Student: The target is a BslA/BslB family hydrophobin from Bacillaceae: MVTKSATYSSGQIQMIRLDYFANTTFVNGTLTIQLPSEITVTSADSVGPFGQWRQITVSEISNNGHTLTFTGLNGNGDFALQLNSKVIPAKGSYEITVSADADGSGNSYLVDSEIVTLISQ

The starting nanobody, numbered sequentially along its chain: EVQLVESGGGLVQPGGSLRLSCAASGRTSSIRRMAWFRQAPGQEREFVAGIMVRSGGTLYADSVRGRFTNSRDNSKNTLYLQMNSLRAEDTAVYYCAALSTRVMITPNYEEVFDYWGQGTLVTVSS

Backbone model:
């Protein structure tokens, strides 16, 4: 299975955990996450690149808290993002895009882009 | 396809120890995470312990932290659960689970596993 979406409860405060498994070894690679305008990331949120958990830095956040960019990534396996205490938006479907460039080359067969859906009910 | 087979269950006295095994076969290179769950009679299935395959990062339910140890033998594609200081409330069918999904979102880590074993019974009784 490539992607798995999830159902959340509209208007409730919930944790949003996003996981990306790097099949290709990152060598000074980049990972970008695009959030819908209804979900905002801050430096209070956490990232775990290849198991090494830390807070997200302000320089990794752009687009008024709706874009995350992680550069200089080296490793493989699990990349995880944990967004704490988020108010779940109104009923509907909200797309989150994960884009990876494992060596920064832009070579299309080394680039990986996937969409997961937050379903608010 | 991934197949999971648990073994090592049995009858043990309170305070005793057991080691469960979960042998994975098939497309094992696609496995990202493995975990143990358990289900006692009349109860909902609950998370026990998990491991991230590549990083080795482990996670434990509060009820077992300090008593159970989750580990994986990379050469054998086998997940182990070492259970020490067993109590009557640890009586359950223990299930192995595996996740092969590459990208996911979840409010609940336990709901995402793709493959499940048939379970092995652990009975803690004097």

Tutor: All structures and binding outcomes here are computed rather than measured.

Student: In the binder's CDR1, Arg32 rests against target Phe21 and hydrogen-bonds to Asn23. How would Arg32→Lys change engagement?

Tutor: It strengthens predicted engagement, so Lys32 enters the working design. Lysine keeps the Phe21 contact and loses the Asn23 bond. The benefit may be indirect, since binder Arg54 gains hydrogen bonds to target Ala22 and Asn76.

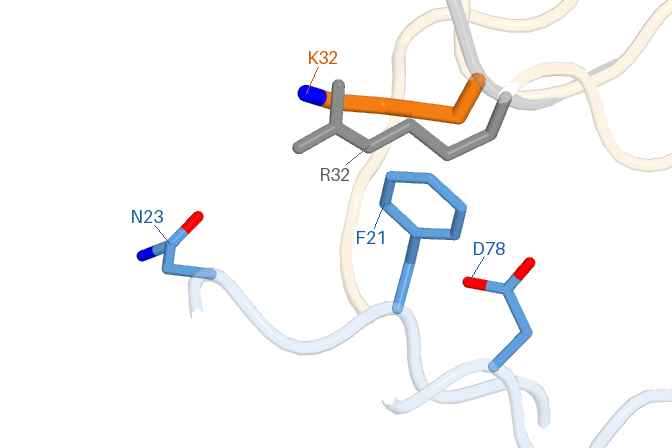
Arg32→Lys near target Phe21, Asn23 and Asp78, with the old side chain gray, the new one orange and target residues blue. Only one of the repeated predictions is pictured each time, with dashes for its possible hydrogen bonds; some don't hold up in repeat predictions, and the text doesn't count them.

Student: In CDR3, Arg102 makes backbone bonds to target Val2 and Phe21 and salt bridges to Asp112 and Glu114, while Pro107 touches Tyr8. Any penalty from Arg102→Glu with Pro107→Tyr?

Tutor: Yes, a large predicted penalty, with no reliable pose. Glutamate beside two target acids could be repelled, but this variant cannot separate the two substitutions.

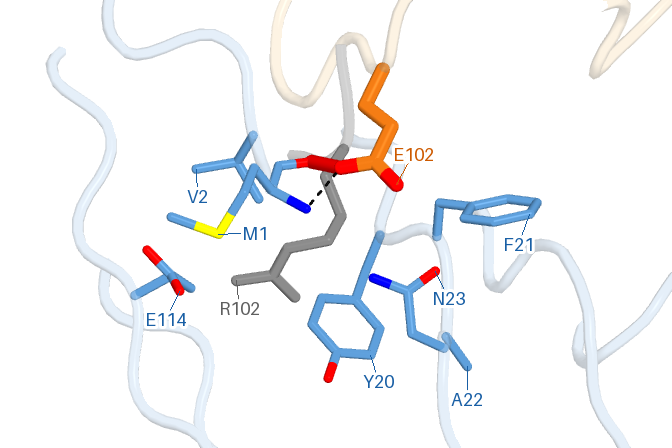
Arg102→Glu near target Val2, Phe21 and Glu114.

Student: Ser55 in CDR2 hydrogen-bonds to target Asp78. How should Ser55→Ala rank against the working design?

Tutor: About level in predicted binding, so serine stays. Alanine only grazes target Asn76, which suggests the hydrogen bond is dispensable.

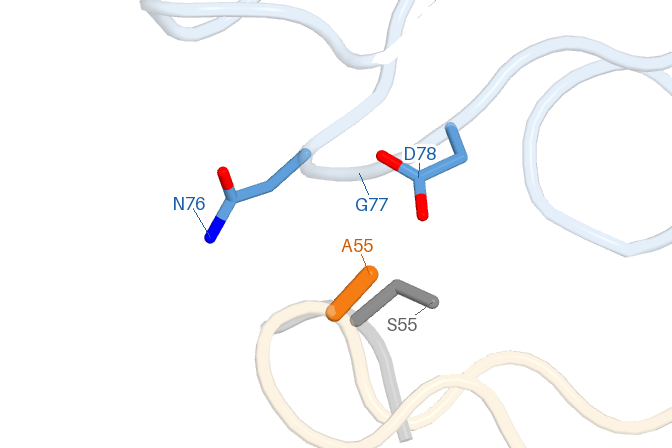
Ser55→Ala beside target Asn76, Gly77 and Asp78.

Student: Is the effect of Ser55→Arg, at that same Asp78 contact, positive, negative or null?

Tutor: Strongly negative in the prediction, and the placement becomes uncertain. Arginine could in principle pair with aspartate, but with serine and alanine both tolerated, it is probably too bulky here.

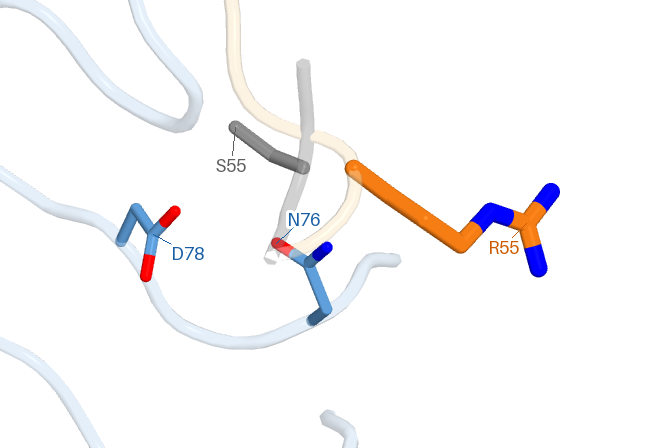
Ser55→Arg, laid onto the working design's pose, near target Asn76 and Asp78.

Student: Does Pro107→Gly, at the contact with target Tyr8, strengthen the binder's hold?

Tutor: No, predicted binding gets much weaker, without a dependable pose. Glycine offers Tyr8 no side chain and may make CDR3 too flexible.

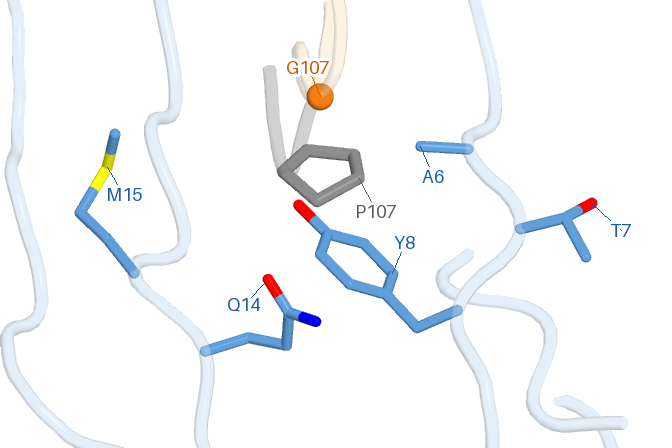
Pro107→Gly near target Ala6, Tyr8 and Gln14.

Student: Val103 in CDR3 bonds backbone to backbone with target Val2 and Lys4, and nestles against Tyr20, Glu114 and Val116. How would Val103→Tyr change engagement?

Tutor: Predicted engagement is about unchanged, and valine stays. Tyrosine gives up those contacts to touch and hydrogen-bond with target Asp19. Other contacts rearrange too, perhaps compensating.

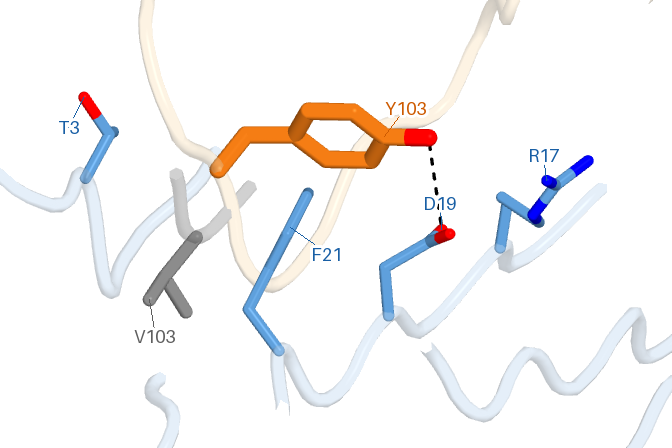
Val103→Tyr, with the old binder laid onto the new pose, near target Thr3, Asp19 and Phe21.

Student: Met104 lies against target Lys4 and Asp19, with a backbone bond to the latter. Any penalty from Met104→Arg?

Tutor: Yes, a predicted penalty, and no trustworthy pose emerges. Despite the nearby aspartate, a positive charge may sit badly beside Lys4.

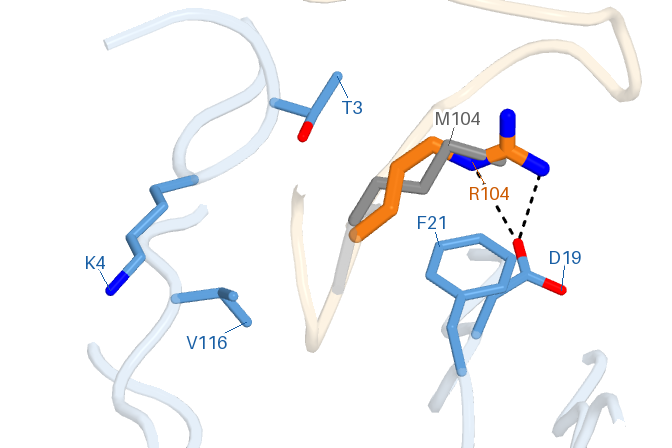
Met104→Arg near target Lys4, Asp19 and Phe21.

Student: Its neighbor Ile105 makes a backbone bond to target Lys4 and contacts Ser5, Ala6, Val116 and Leu118. How should Met104→Asn with Ile105→Glu rank?

Tutor: Far below the working design in predicted binding, with the pose unresolved. Burying glutamate against a hydrophobic patch is probably costly, though asparagine may share the blame.

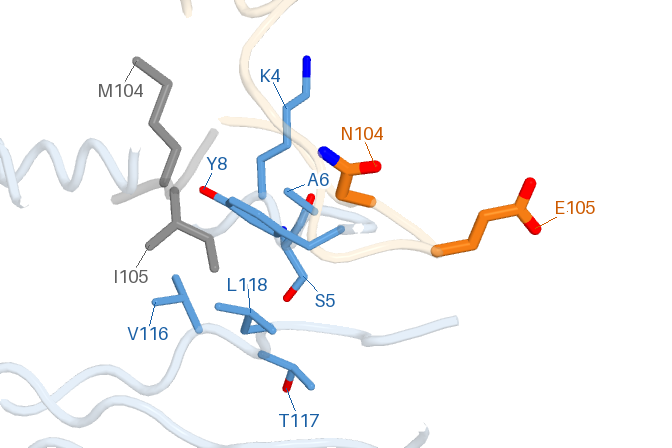
Met104→Asn and Ile105→Glu, laid onto the working design's pose, near target Lys4, Ala6, Val116 and Leu118.

Student: Arg33 in CDR1 forms a salt bridge with target Asp19 and sits close to Arg17. Is the effect of Arg33→Met positive, negative or null?

Tutor: Positive for predicted affinity, so Met33 joins Lys32 in the working design. Methionine settles against target Phe21, while binder Met52 and Leu59 gain contact with target Phe50. Relieving repulsion from Arg17 and adding nonpolar contact apparently outweigh the salt bridge.

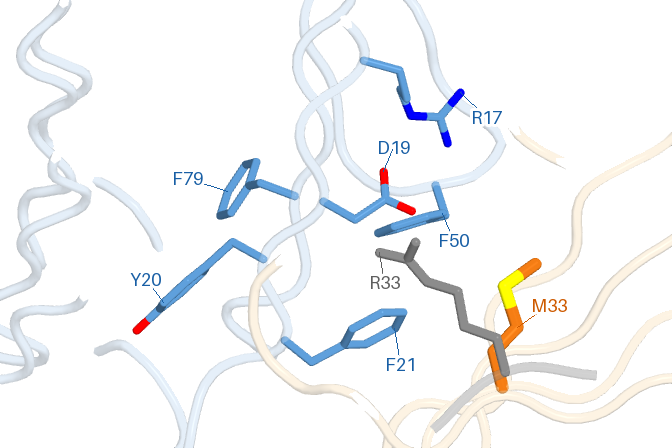
Arg33→Met near target Arg17, Asp19, Phe21 and Phe50.

Student: Arg102 still touches target Phe21 and pairs with Asp112 and Glu114. Does Arg102→Ser strengthen the hold?

Tutor: No, predicted binding gets weaker. The pose shifts, and serine touches target Val2 and Phe21 and makes backbone bonds to Met1 and Thr3. Both salt bridges disappear, suggesting that arginine's charge and reach help anchor the loop.

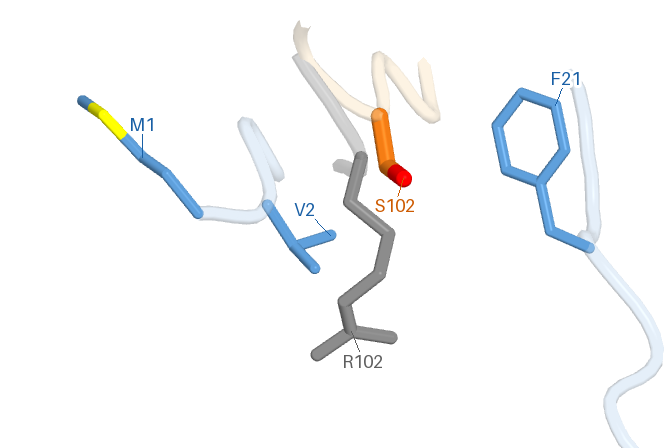
Arg102→Ser, with the old binder laid onto the new pose, near target Met1, Val2 and Phe21.

Student: Leu59 in CDR2 leans on target Phe50 and Gly51. How would Leu59→Thr change engagement?

Tutor: It leaves predicted engagement about the same, so leucine remains. Threonine still reaches Phe50, and the lost Gly51 contact seems to matter little.

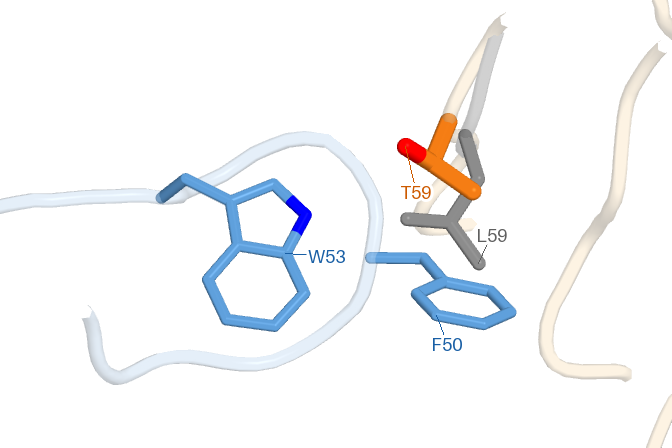
Leu59→Thr, with the old binder laid onto the new pose, near target Phe50 and Trp53.

Student: Met33 now rests on target Phe21. Any penalty from Met33→Tyr?

Tutor: Yes, a large one in the prediction. Tyrosine finds no stable contact, the pose moves, and binder Lys32 loses Phe21 as well. A rigid ring probably cannot fit where flexible methionine does.

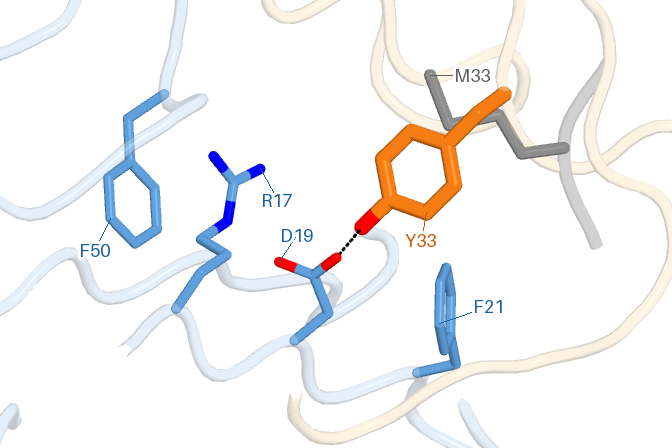
Met33→Tyr near target Arg17, Asp19, Phe21 and Phe50.

Student: Thr106 in CDR3 hydrogen-bonds through its backbone to target Tyr8 and Arg17, and also lies against Arg17. How should Thr106→Leu rank?

Tutor: Far below the working design in predicted binding. Leucine keeps all those contacts, so they don't explain the drop, although binder Thr101 does lose touch with target Thr3 and Lys4.

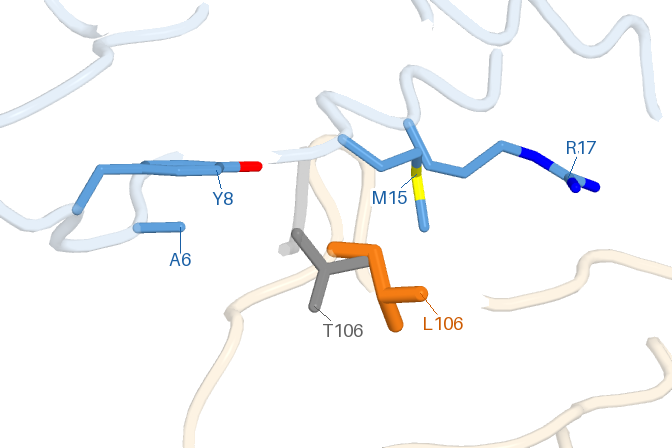
Thr106→Leu near target Tyr8, Met15 and Arg17.

Student: Met104 currently touches target Lys4, Asp19 and Phe21. Is the effect of Met104→Ile positive, negative or null?

Tutor: Positive for predicted affinity, and Ile104 is carried forward. It touches only Asp19 and keeps that backbone bond, while binder Ile105 gains a backbone bond to target Ala6 and Tyr109 bonds to Asp19. Beta-branched isoleucine favors an extended backbone, so it may steady CDR3 along the target's strands, without the charge arginine brought.

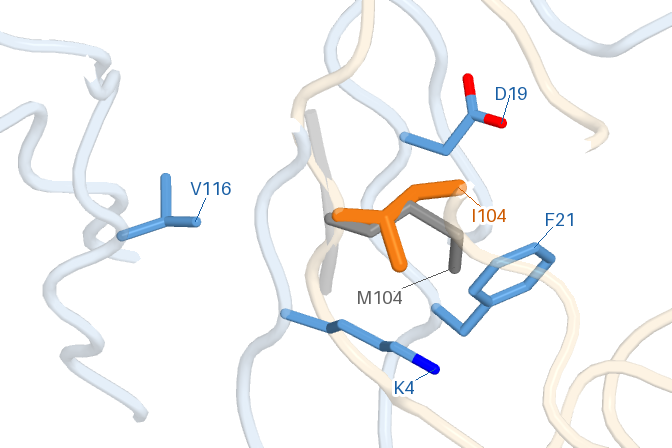
Met104→Ile near target Lys4, Asp19 and Phe21.

Student: Gly57 in CDR2 just brushes target Phe50, and Pro107 sits against Tyr8. Does Gly57→Tyr with Pro107→Tyr strengthen the hold?

Tutor: Yes, predicted binding strengthens, and both are kept. Tyr57 lies against target Gly51 and Trp53, hydrogen-bonding to the latter. Tyr107 spreads over target Ala6, Tyr8, Gln14 and Met15, with hydrogen bonds to Thr7 and Tyr8. Both rings enlarge the interface, so neither can take sole credit. Since Tyr107 is accommodated here, Arg102→Glu is the likelier cause of the earlier pair's predicted loss.

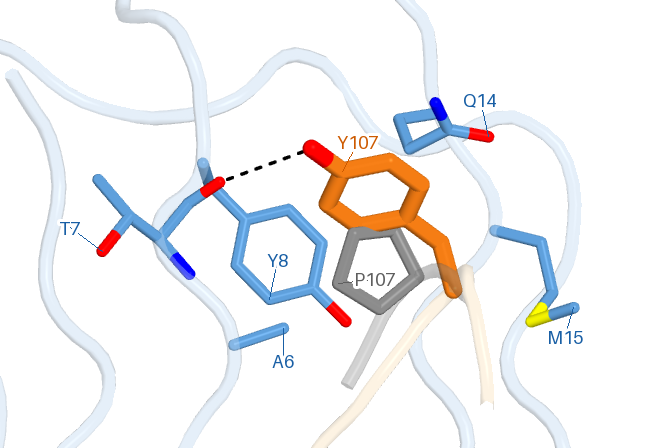
Pro107→Tyr near target Ala6, Thr7, Tyr8, Gln14 and Met15.

Student: Which design comes out best overall?

Tutor: The one combining Arg32→Lys, Arg33→Met, Gly57→Tyr, Met104→Ile and Pro107→Tyr. Its interface is modelled confidently, and its predicted binding is far better than the starting design's.

Its sequence: EVQLVESGGGLVQPGGSLRLSCAASGRTSSIKMMAWFRQAPGQEREFVAGIMVRSGYTLYADSVRGRFTNSRDNSKNTLYLQMNSLRAEDTAVYYCAALSTRVIITYNYEEVFDYWGQGTLVTVSS

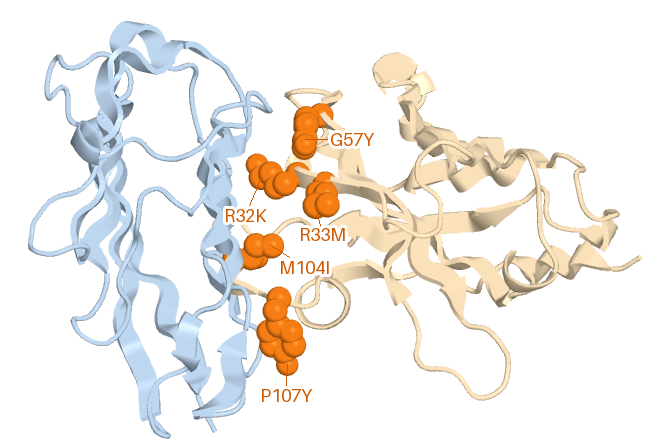
The whole final complex, with the target pale blue, the binder pale orange and side chains that differ from the start as orange spheres.

Student: What does this target want from a binder?

Tutor: The predictions favor an extended CDR3, with binder positions 102 to 106 making backbone bonds to target Val2, Lys4 and Ala6 on one side and Arg17, Asp19 and Phe21 on the other. They favor arginine at 102 for the target's Asp112 and Glu114, a branched nonpolar residue at 104, and threonine at 106. Ile105 suits the hydrophobic patch around target Val116 and Leu118, although it was never changed alone.

Around that core, they favor lysine at binder position 32, flexible and uncharged methionine at 33, a small residue at 55, and tyrosines together at 57 and 107. Positions 59 and 103 show some tolerance.

They disfavor arginine at 55 or 104, tyrosine at 33, serine at 102, leucine at 106 and glycine at 107. Glutamate at 102 or 105 also looks best avoided, though each appeared only alongside another substitution.